# Nanobody design against a Paenibacillus class I SAM-dependent methyltransferase

Target sequence: MLELLDKKLINNSLSRNWTTVVADHRKLPIDNASIDLIVSGWSISYLTNTGNIDWKENLELIVSELMRVLKPAGTIIILETLGTGTESPNPPKFLTEYYSLLESKYGFSHRWIRTDYQFANTTEAKENMEFFFGSDISRKIDENQWSTVPECAGIWWKHV

Starting nanobody (VHH): QVQLVESGGGLVQAGGSLRLSCAASGFIFGGYAAHWYRQAPGKEREWVAAINQFGDNIHYADSVKGRFTISRDNAKNTVYLQMNSLKPEDTAVYYCNVLLLGPILGLTSYWGQGTQVTVSS

Backbone model:
């Protein structure tokens, strides 16, 4: 991910004023109150889905770390899936409690957008999406002849 | 960047067992799919097993079905290949290959350095 992101940044930017580090979301190697803006893209949910027995504790630890590193008046933006193969939100059941807590317990605001997967053709779409997400999506791809597969993304943000 | 380190290879007698590990370093915690491949000297790289990011879509090559088990531990960011009832024809360098699929970056893949498995008769 970081290597490809690095390549994309160079291709789309003339300046390089960033660094990368590998870290656990629950224990960031970042000083207290040092960051103006945090953006998390499709990553927190792997620790906070109901398939993980400690998911509530993971969520609390993660939000604690985000709040710790954020400056006063800073902003957090979290992006997560709200459903694959649907044109409007239909979130996976194992994520709905996490999303609910972001809003109800942790005070995040919420909105959604389309972030469709793009493939060269229907065969590429079917093969890759089936492997990652299973046969339900591959059937939808066949039925609709999609080379562009619908995806909904949730945006949660908080200004502190 | 994603870095992969395979381990657990070695020399074993036919009928024995080994467990290979593929540890991914970085921010990717259960958000990737994985394959195991193997390559014997003078042969093309052969697919062995696959597991998706959730661990709920698992596939095996016919030559290893019933003997090998792929699994993952997302807390340790590690994928495993348990190899039982090993045969001399399982002798190869085993490679871990991880795949990321995202809406913006598309499909990307990374390869480990490989770990040698030698099965003596």
């Amino acid at each position: 991910m970081l290597e490809l992101l690095d390549k994309k940044l160079i291709n789309n930017s003339l300046s390089r004023n960033w660094t990368t580090v590998v870290a656990d979301h629950r224990k960031l190697p970042i000083d207290n109150a040092s960051i103006d803006l945090i953006v998390s893209g499709w990553s927190i949910s792997y620790l906070t889905n109901t398939g993980n027995i400690d998911w509530k504790e993971n969520l609390e630890l993660i939000v604690s770390e985000l709040m710790r590193v954020l400056k006063p008046a800073g902003t957090i933006i979290i992006l997560e899936t709200l459903g694959t193969g649907t044109e409007s939100p239909n979130p996976p059941k194992f994520l709905t409690e996490y999303y609910s807590l972001l809003e109800s317990k942790y005070g995040f605001s919420h909105r959604w957008i389309r972030t469709d997967y793009q493939f060269a053709n229907t065969t590429e779409a079917k093969e890759n999406m089936e492997f990652f997400f299973g046969s339900d999506i591959s059937r939808k791809i066949d039925e609709n002849q999609w080379s562009t597969v619908p995806e909904c993304a949730g945006i949660w943000w908080k200004h502190v | 960047q994603v870095q992969l380190v395979e381990s657990g290879g070695g020399l074993v007698q036919a009928g024995g067992s080994l467990r290979l590990s593929c540890a991914a370093s970085g921010f990717i915690f259960g958000g990737y799919a994985a394959h195991w491949y193997r390559q014997a000297p003078g042969k093309e790289r052969e697919w062995v097993a696959a597991i998706n990011q959730f661990g709920d879509n698992i596939h095996y090559a016919d030559s290893v079905k019933g003997r090998f088990t792929i699994s993952r531990d997302n807390a340790k960011n590690t994928v495993y290949l348990q190899m039982n009832s090993l045969k001399p024809e399982d002798t190869a360098v085993y490679y871990c290959n991880v795949l990321l699929l995202g809406p913006i970056l598309g499909l990307t893949s990374y390869w480990g350095q490989g770990t040698q498995v030698t099965v003596s008769s």

The site centres on the target's helical Phe131 and Phe132, flanked by Tyr46, Tyr117 and Phe119. Numbering is sequential along each chain, with no antibody scheme. All structures and outcomes here come from computation, and none from an assay. Changes are always in the binder, and the parent sequence is the best design so far.

## CDR2 and the aromatic patch

The p.Phe29Ser + p.Gln53Val variant is set against the parent sequence, and its predicted binding is far inferior. No reliable pose emerges. Binder Phe29 has no steady contact here, but Gln53 lies against target Tyr46 and Phe132 and hydrogen-bonds to the Phe132 backbone. Valine's side chain cannot make that bond, a possible cause of the drop.

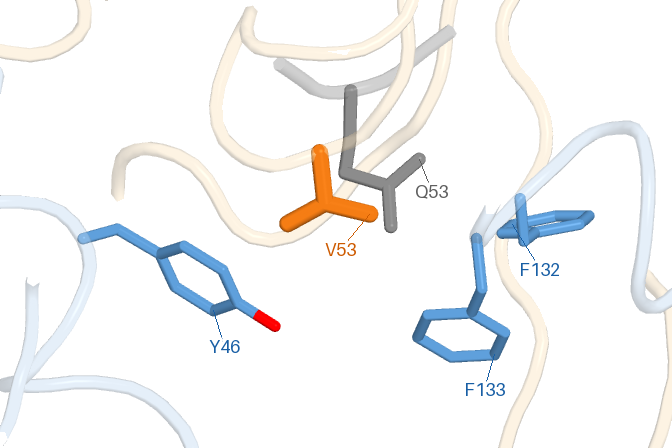
Close-up of p.Gln53Val near target Tyr46, Phe132 and Phe133, with the old side chain gray, the new one orange and target residues blue. Here and below, any dashes link polar atoms that lie close in one sampled model; some don't hold up in repeat predictions, and the text doesn't count them.

The p.Gln53Met + p.Leu99Gly variant is expected to bind much less tightly than the parent sequence. Its placement is uncertain. Methionine offers length without glutamine's amide, while glycine removes binder Leu99's light touch on target Phe131 and Phe132. Both losses involving Gln53 suggest that its amide matters, though neither isolates it.

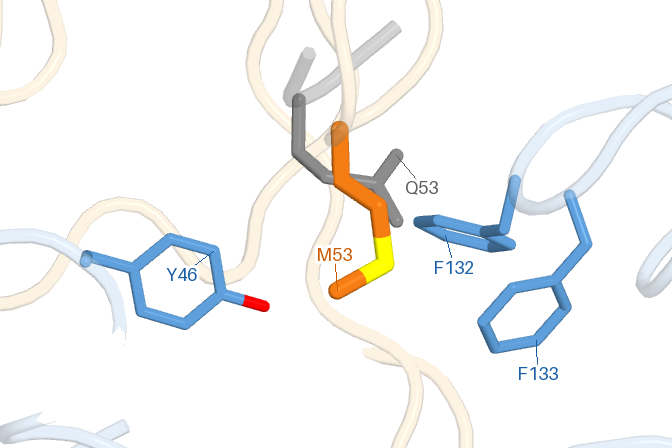
Close-up of p.Gln53Met with target Tyr46, Phe132 and Phe133.

## CDR3 and the margins of the site

Built from the parent sequence, p.Pro103Ile + p.Leu107Arg is the weaker predicted binder. Binder Pro103 rests on target Thr115, and Leu107 on target Phe132; the variant has no dependable pose. Losing proline's rigidity or bringing a charge to a hydrophobic surface could be responsible.

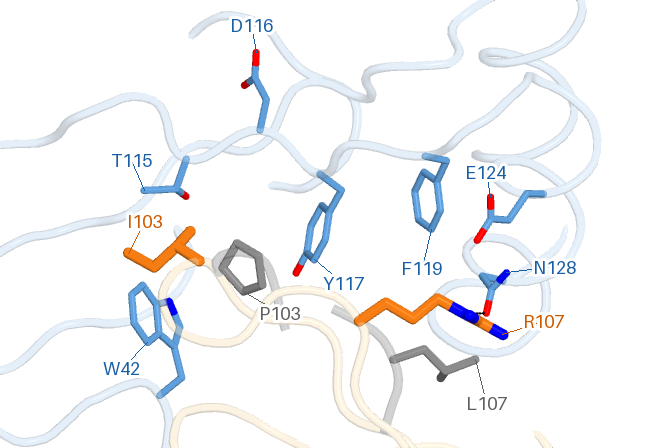
Close-up of p.Pro103Ile + p.Leu107Arg with target Trp42, Thr115, Tyr117, Phe119 and Asn128.

For p.Gly102Pro + p.Tyr110Asn, computed binding is inferior to that of the parent sequence. Binder Gly102 only grazes target Tyr117, and Tyr110 the target's N-terminus. These faint contacts do not explain why the pose becomes uncertain, though proline may restrict the shape of CDR3.

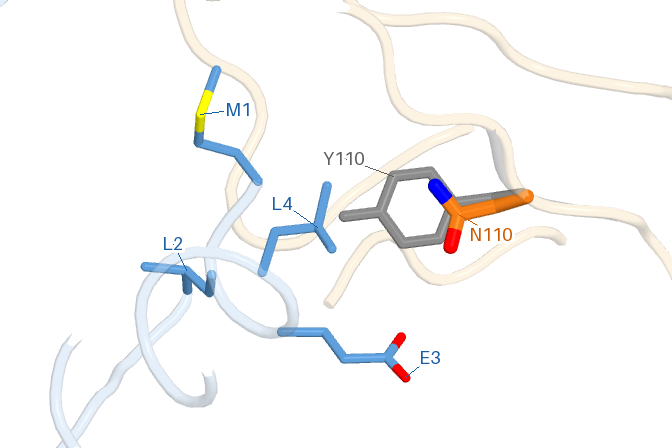
Close-up of p.Tyr110Asn, overlaid on the parent pose, with target Met1, Leu2, Glu3 and Leu4.

The p.Ile28Met + p.Gly31Met + p.Leu99Phe + p.Tyr110Lys variant is predicted to bind about as well as the parent sequence. Binder Met31 settles against target Tyr46 and Lys110 forms a salt bridge with target Glu3, while Met28 and Phe99 make only glancing contact. The pose shifts: binder His35 leaves target Phe131, and Asn52 gives up target Phe132 for a bond to the Phe131 backbone. Gains and losses may cancel.

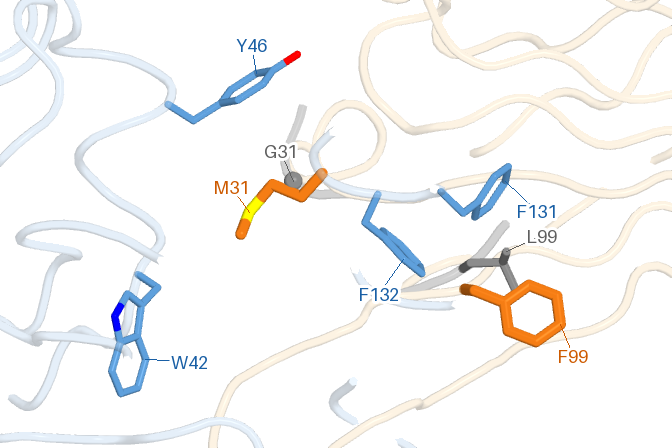
Close-up of p.Gly31Met + p.Leu99Phe with target Trp42, Tyr46, Phe131 and Phe132.

The p.Phe54Met + p.Leu99Phe variant is modelled as neither clearly stronger nor weaker than the parent sequence. Binder Phe54's packing on target Tyr46, Phe94 and Phe133 disappears with methionine, and Phe99 only brushes target Phe132. Binder Pro103 and Ile104 now reach target Trp42, perhaps compensating. The starting design remains the parent sequence.

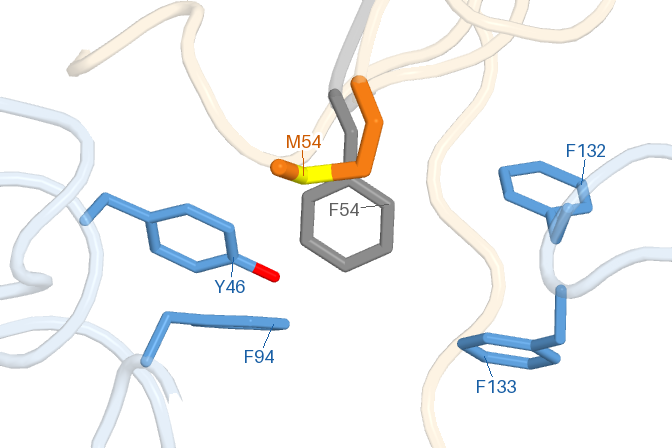
Close-up of p.Phe54Met with target Tyr46, Phe94, Phe132 and Phe133.

Set against the parent sequence, p.Ile104Gly + p.Leu107Val shows superior predicted binding. Binder Ile104 has no steady contact, whereas Gly104 forms backbone hydrogen bonds with target Thr115 and Asp116. The shorter Val107 trades target Phe132 for Asn128. As the pose shifts, binder Phe29 meets target Gly41, and Leu101 gains target Met129 and Phe133. Smaller side chains may let CDR3 seat more closely, and both changes are carried forward.

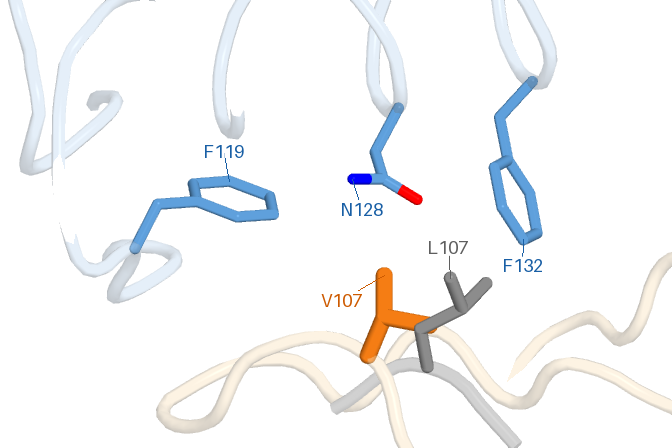
Close-up of p.Leu107Val with target Phe119, Asn128 and Phe132.

## CDR1 and its neighbouring loops

The p.Gly26His + p.Phe29Lys + p.Ala33Gln + p.Pro103Ile variant is expected to bind far less tightly than the new parent sequence. No convincing pose remains. Binder Gly26 contributes little contact, but Phe29 and Pro103 both lean on target Trp42, and Ala33 fits against target Phe131 and Phe132. Lysine and glutamine probably suit these nonpolar surfaces poorly.

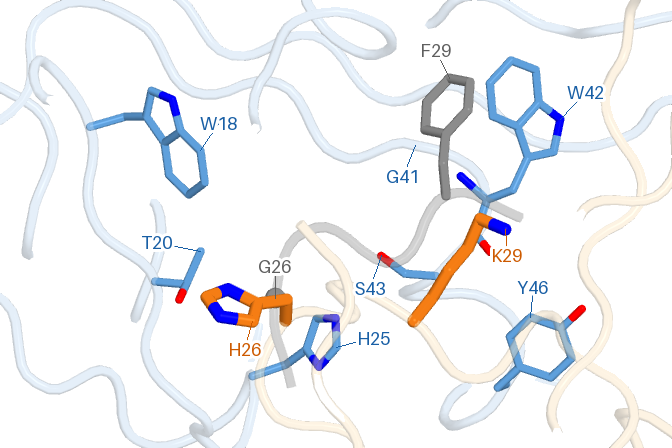
Close-up of p.Phe29Lys + p.Gly26His, overlaid on the parent pose, with target Thr20, Gly41, Trp42 and Tyr46.

Derived from the parent sequence, p.Tyr32Gly + p.Leu101Tyr + p.Gly102Ile + p.Leu105Val is a much weaker predicted binder. Its pose is unresolved. Binder Leu101 nestles among target Tyr117, Phe119, Met129, Phe132 and Phe133, where tyrosine may be too large. The other changes strip a ring from position 32 and put branched side chains at 102 and 105, so the cause is not isolated.

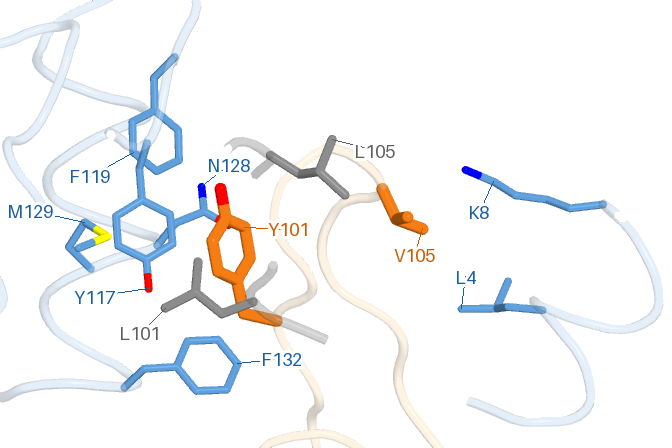
Close-up of p.Leu101Tyr + p.Leu105Val with target Tyr117, Phe119, Met129 and Phe132.

Computed binding of p.Gly31Asn + p.Ile51Tyr + p.Phe54Met + p.Gly106Asp is far inferior to that of the parent sequence. The variant cannot be placed reliably. Of the replaced residues, only binder Phe54 packs firmly on the target, yet methionine there is tolerated in the earlier background. The contacts leave this result unexplained.

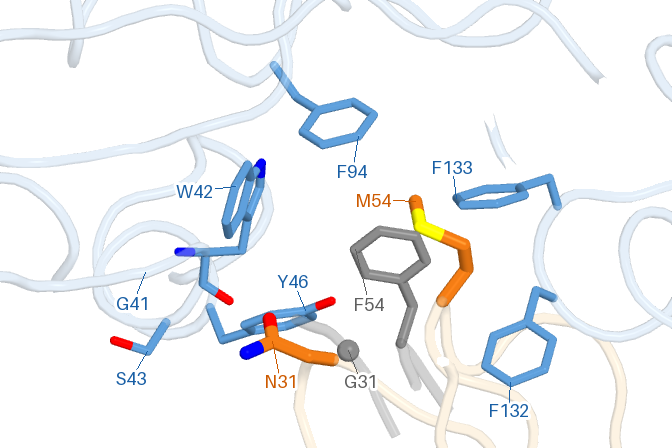
Close-up of p.Phe54Met + p.Gly31Asn, overlaid on the parent pose, with target Tyr46, Phe94, Phe132 and Phe133.

The p.Gly31Leu + p.Ala33Gly + p.Gly102Ala + p.Leu105Arg variant is predicted to bind more tightly than the parent sequence. Binder Leu31 reaches target Phe133, adding hydrophobic contact that glycine cannot supply, while Gly33 eases away from target Phe131 and Phe132. Binder Ala102 still skims target Tyr117, Arg105 preserves the backbone bond to target Gln118, and Val107 gains target Phe119. The added packing may account for the gain. All four changes are kept.

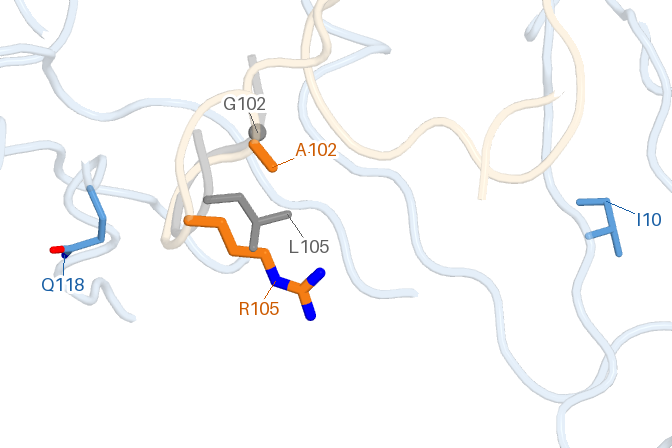
Close-up of p.Leu105Arg + p.Gly102Ala with target Ile10 and Gln118.

Built on that parent sequence, p.Gly30Ser + p.Tyr32Phe is the stronger predicted binder. Binder Ser30 lightly touches target Trp42 and Tyr46. Where Tyr32 only brushes target Phe132, Phe32 hydrogen-bonds through its backbone to target Tyr46. Since that bond needs no particular side chain, the benefit may come from how CDR1 sits. This variant becomes the parent sequence.

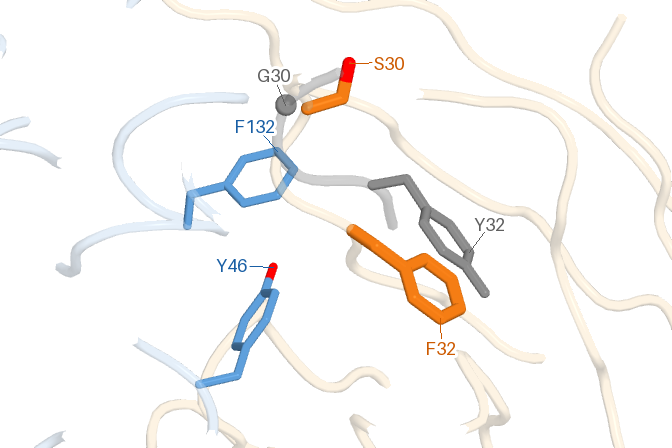
Close-up of p.Tyr32Phe + p.Gly30Ser with target Tyr46 and Phe132.

## Side chains facing Trp42, Phe119 and the N-terminus

Compared with the parent sequence, p.Phe29Leu + p.Leu101Val has inferior modelled binding. Binder Phe29 now spans target Leu2, Val39, Gly41 and Trp42, and leucine holds none of them steadily. Binder Val101 misses target Phe133, and in the shifted pose Leu31 loses target Phe132 and Phe133. Both replacements are hydrophobic, which suggests that size and shape matter too.

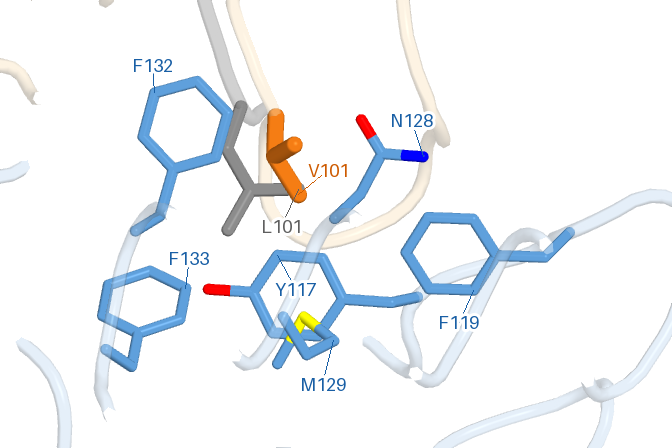
Close-up of p.Leu101Val with target Tyr117, Phe119, Phe132 and Phe133.

The p.Ala50Val + p.Val107Ser variant is expected to bind much less tightly than the parent sequence. It has no trustworthy pose. Binder Ala50 sits against target Phe131, where valine may be crowded, and serine would offer less nonpolar surface than Val107 to target Phe119 and Asn128.

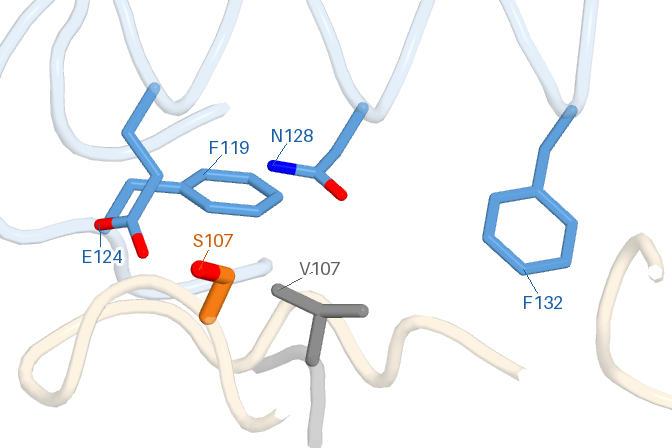
Close-up of p.Val107Ser, overlaid on the parent pose, with target Phe119, Glu124, Asn128 and Phe132.

Made from the parent sequence, p.Phe29Glu + p.Val107Pro is the weaker predicted binder. Binder Glu29 retains only target Gly41, while Pro107 keeps valine's contacts and adds target Glu124. The pose moves, and binder Ala50 and Leu101 lose target Phe131 and Phe133, respectively. Swapping a ring for a charge on a nonpolar patch seems the likelier cause.

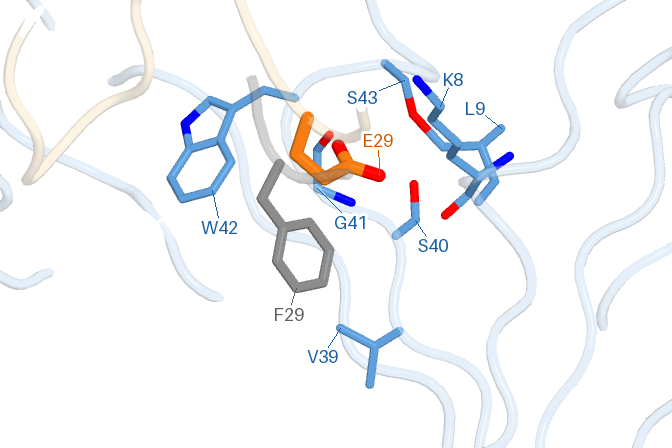
Close-up of p.Phe29Glu with target Val39, Ser40, Gly41 and Trp42.

For p.Gly104Leu + p.Arg105Met, predicted binding is inferior to that of the parent sequence. Binder Leu104 packs on target Thr115, and both positions keep their backbone bonds, so those bonds do not require glycine. In this parent, however, Arg105 forms a salt bridge with target Glu3. Neutral methionine loses it, which plausibly contributes.

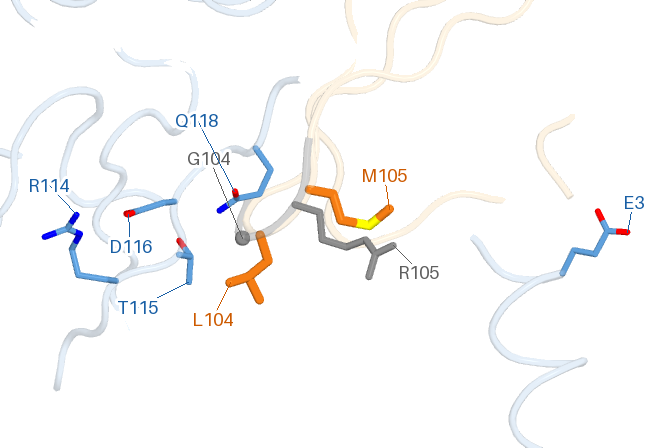
Close-up of p.Gly104Leu + p.Arg105Met with target Glu3, Thr115, Asp116 and Gln118.

## The whole interface

The best design combines p.Gly30Ser + p.Gly31Leu + p.Tyr32Phe + p.Ala33Gly + p.Gly102Ala + p.Ile104Gly + p.Leu105Arg + p.Leu107Val. It has a confidently modelled interface and is predicted to bind far better than the starting design.

Final sequence: QVQLVESGGGLVQAGGSLRLSCAASGFIFSLFGAHWYRQAPGKEREWVAAINQFGDNIHYADSVKGRFTISRDNAKNTVYLQMNSLKPEDTAVYYCNVLLLAPGRGVTSYWGQGTQVTVSS

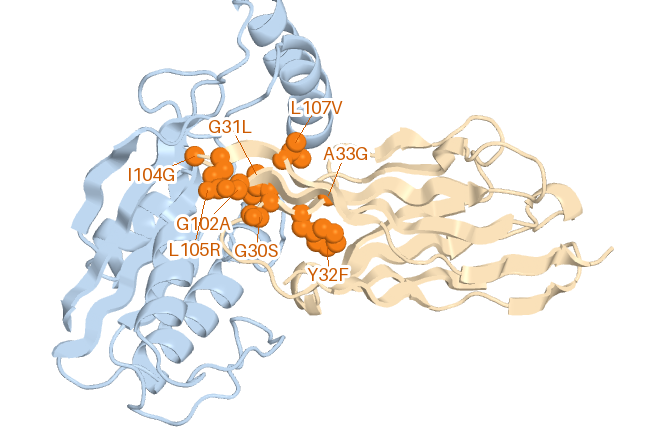
The final complex, with the target pale blue, the binder pale orange and side chains that differ from the start as orange spheres.

The predictions favor well-fitted hydrophobic side chains on the target's aromatic surfaces: binder Phe29 by target Trp42, Leu31 on target Phe132 and Phe133, Leu101 among target Tyr117, Phe119, Phe132 and Phe133, and Val107 by target Phe119. They also favor binder Asn52, Gln53 and Asn57 bonding to the backbone of target Glu130 to Phe132, CDR3 backbone bonds to target Thr115, Asp116 and Gln118, and a positive residue at binder 105 facing target Glu3.

Because changes come in groups, the cautions are inferences. The predictions argue against replacing binder Phe29, Gln53 or Pro103, resizing Leu101, putting larger side chains at 33, 50, 102 or 104, and placing a polar or charged residue at 107.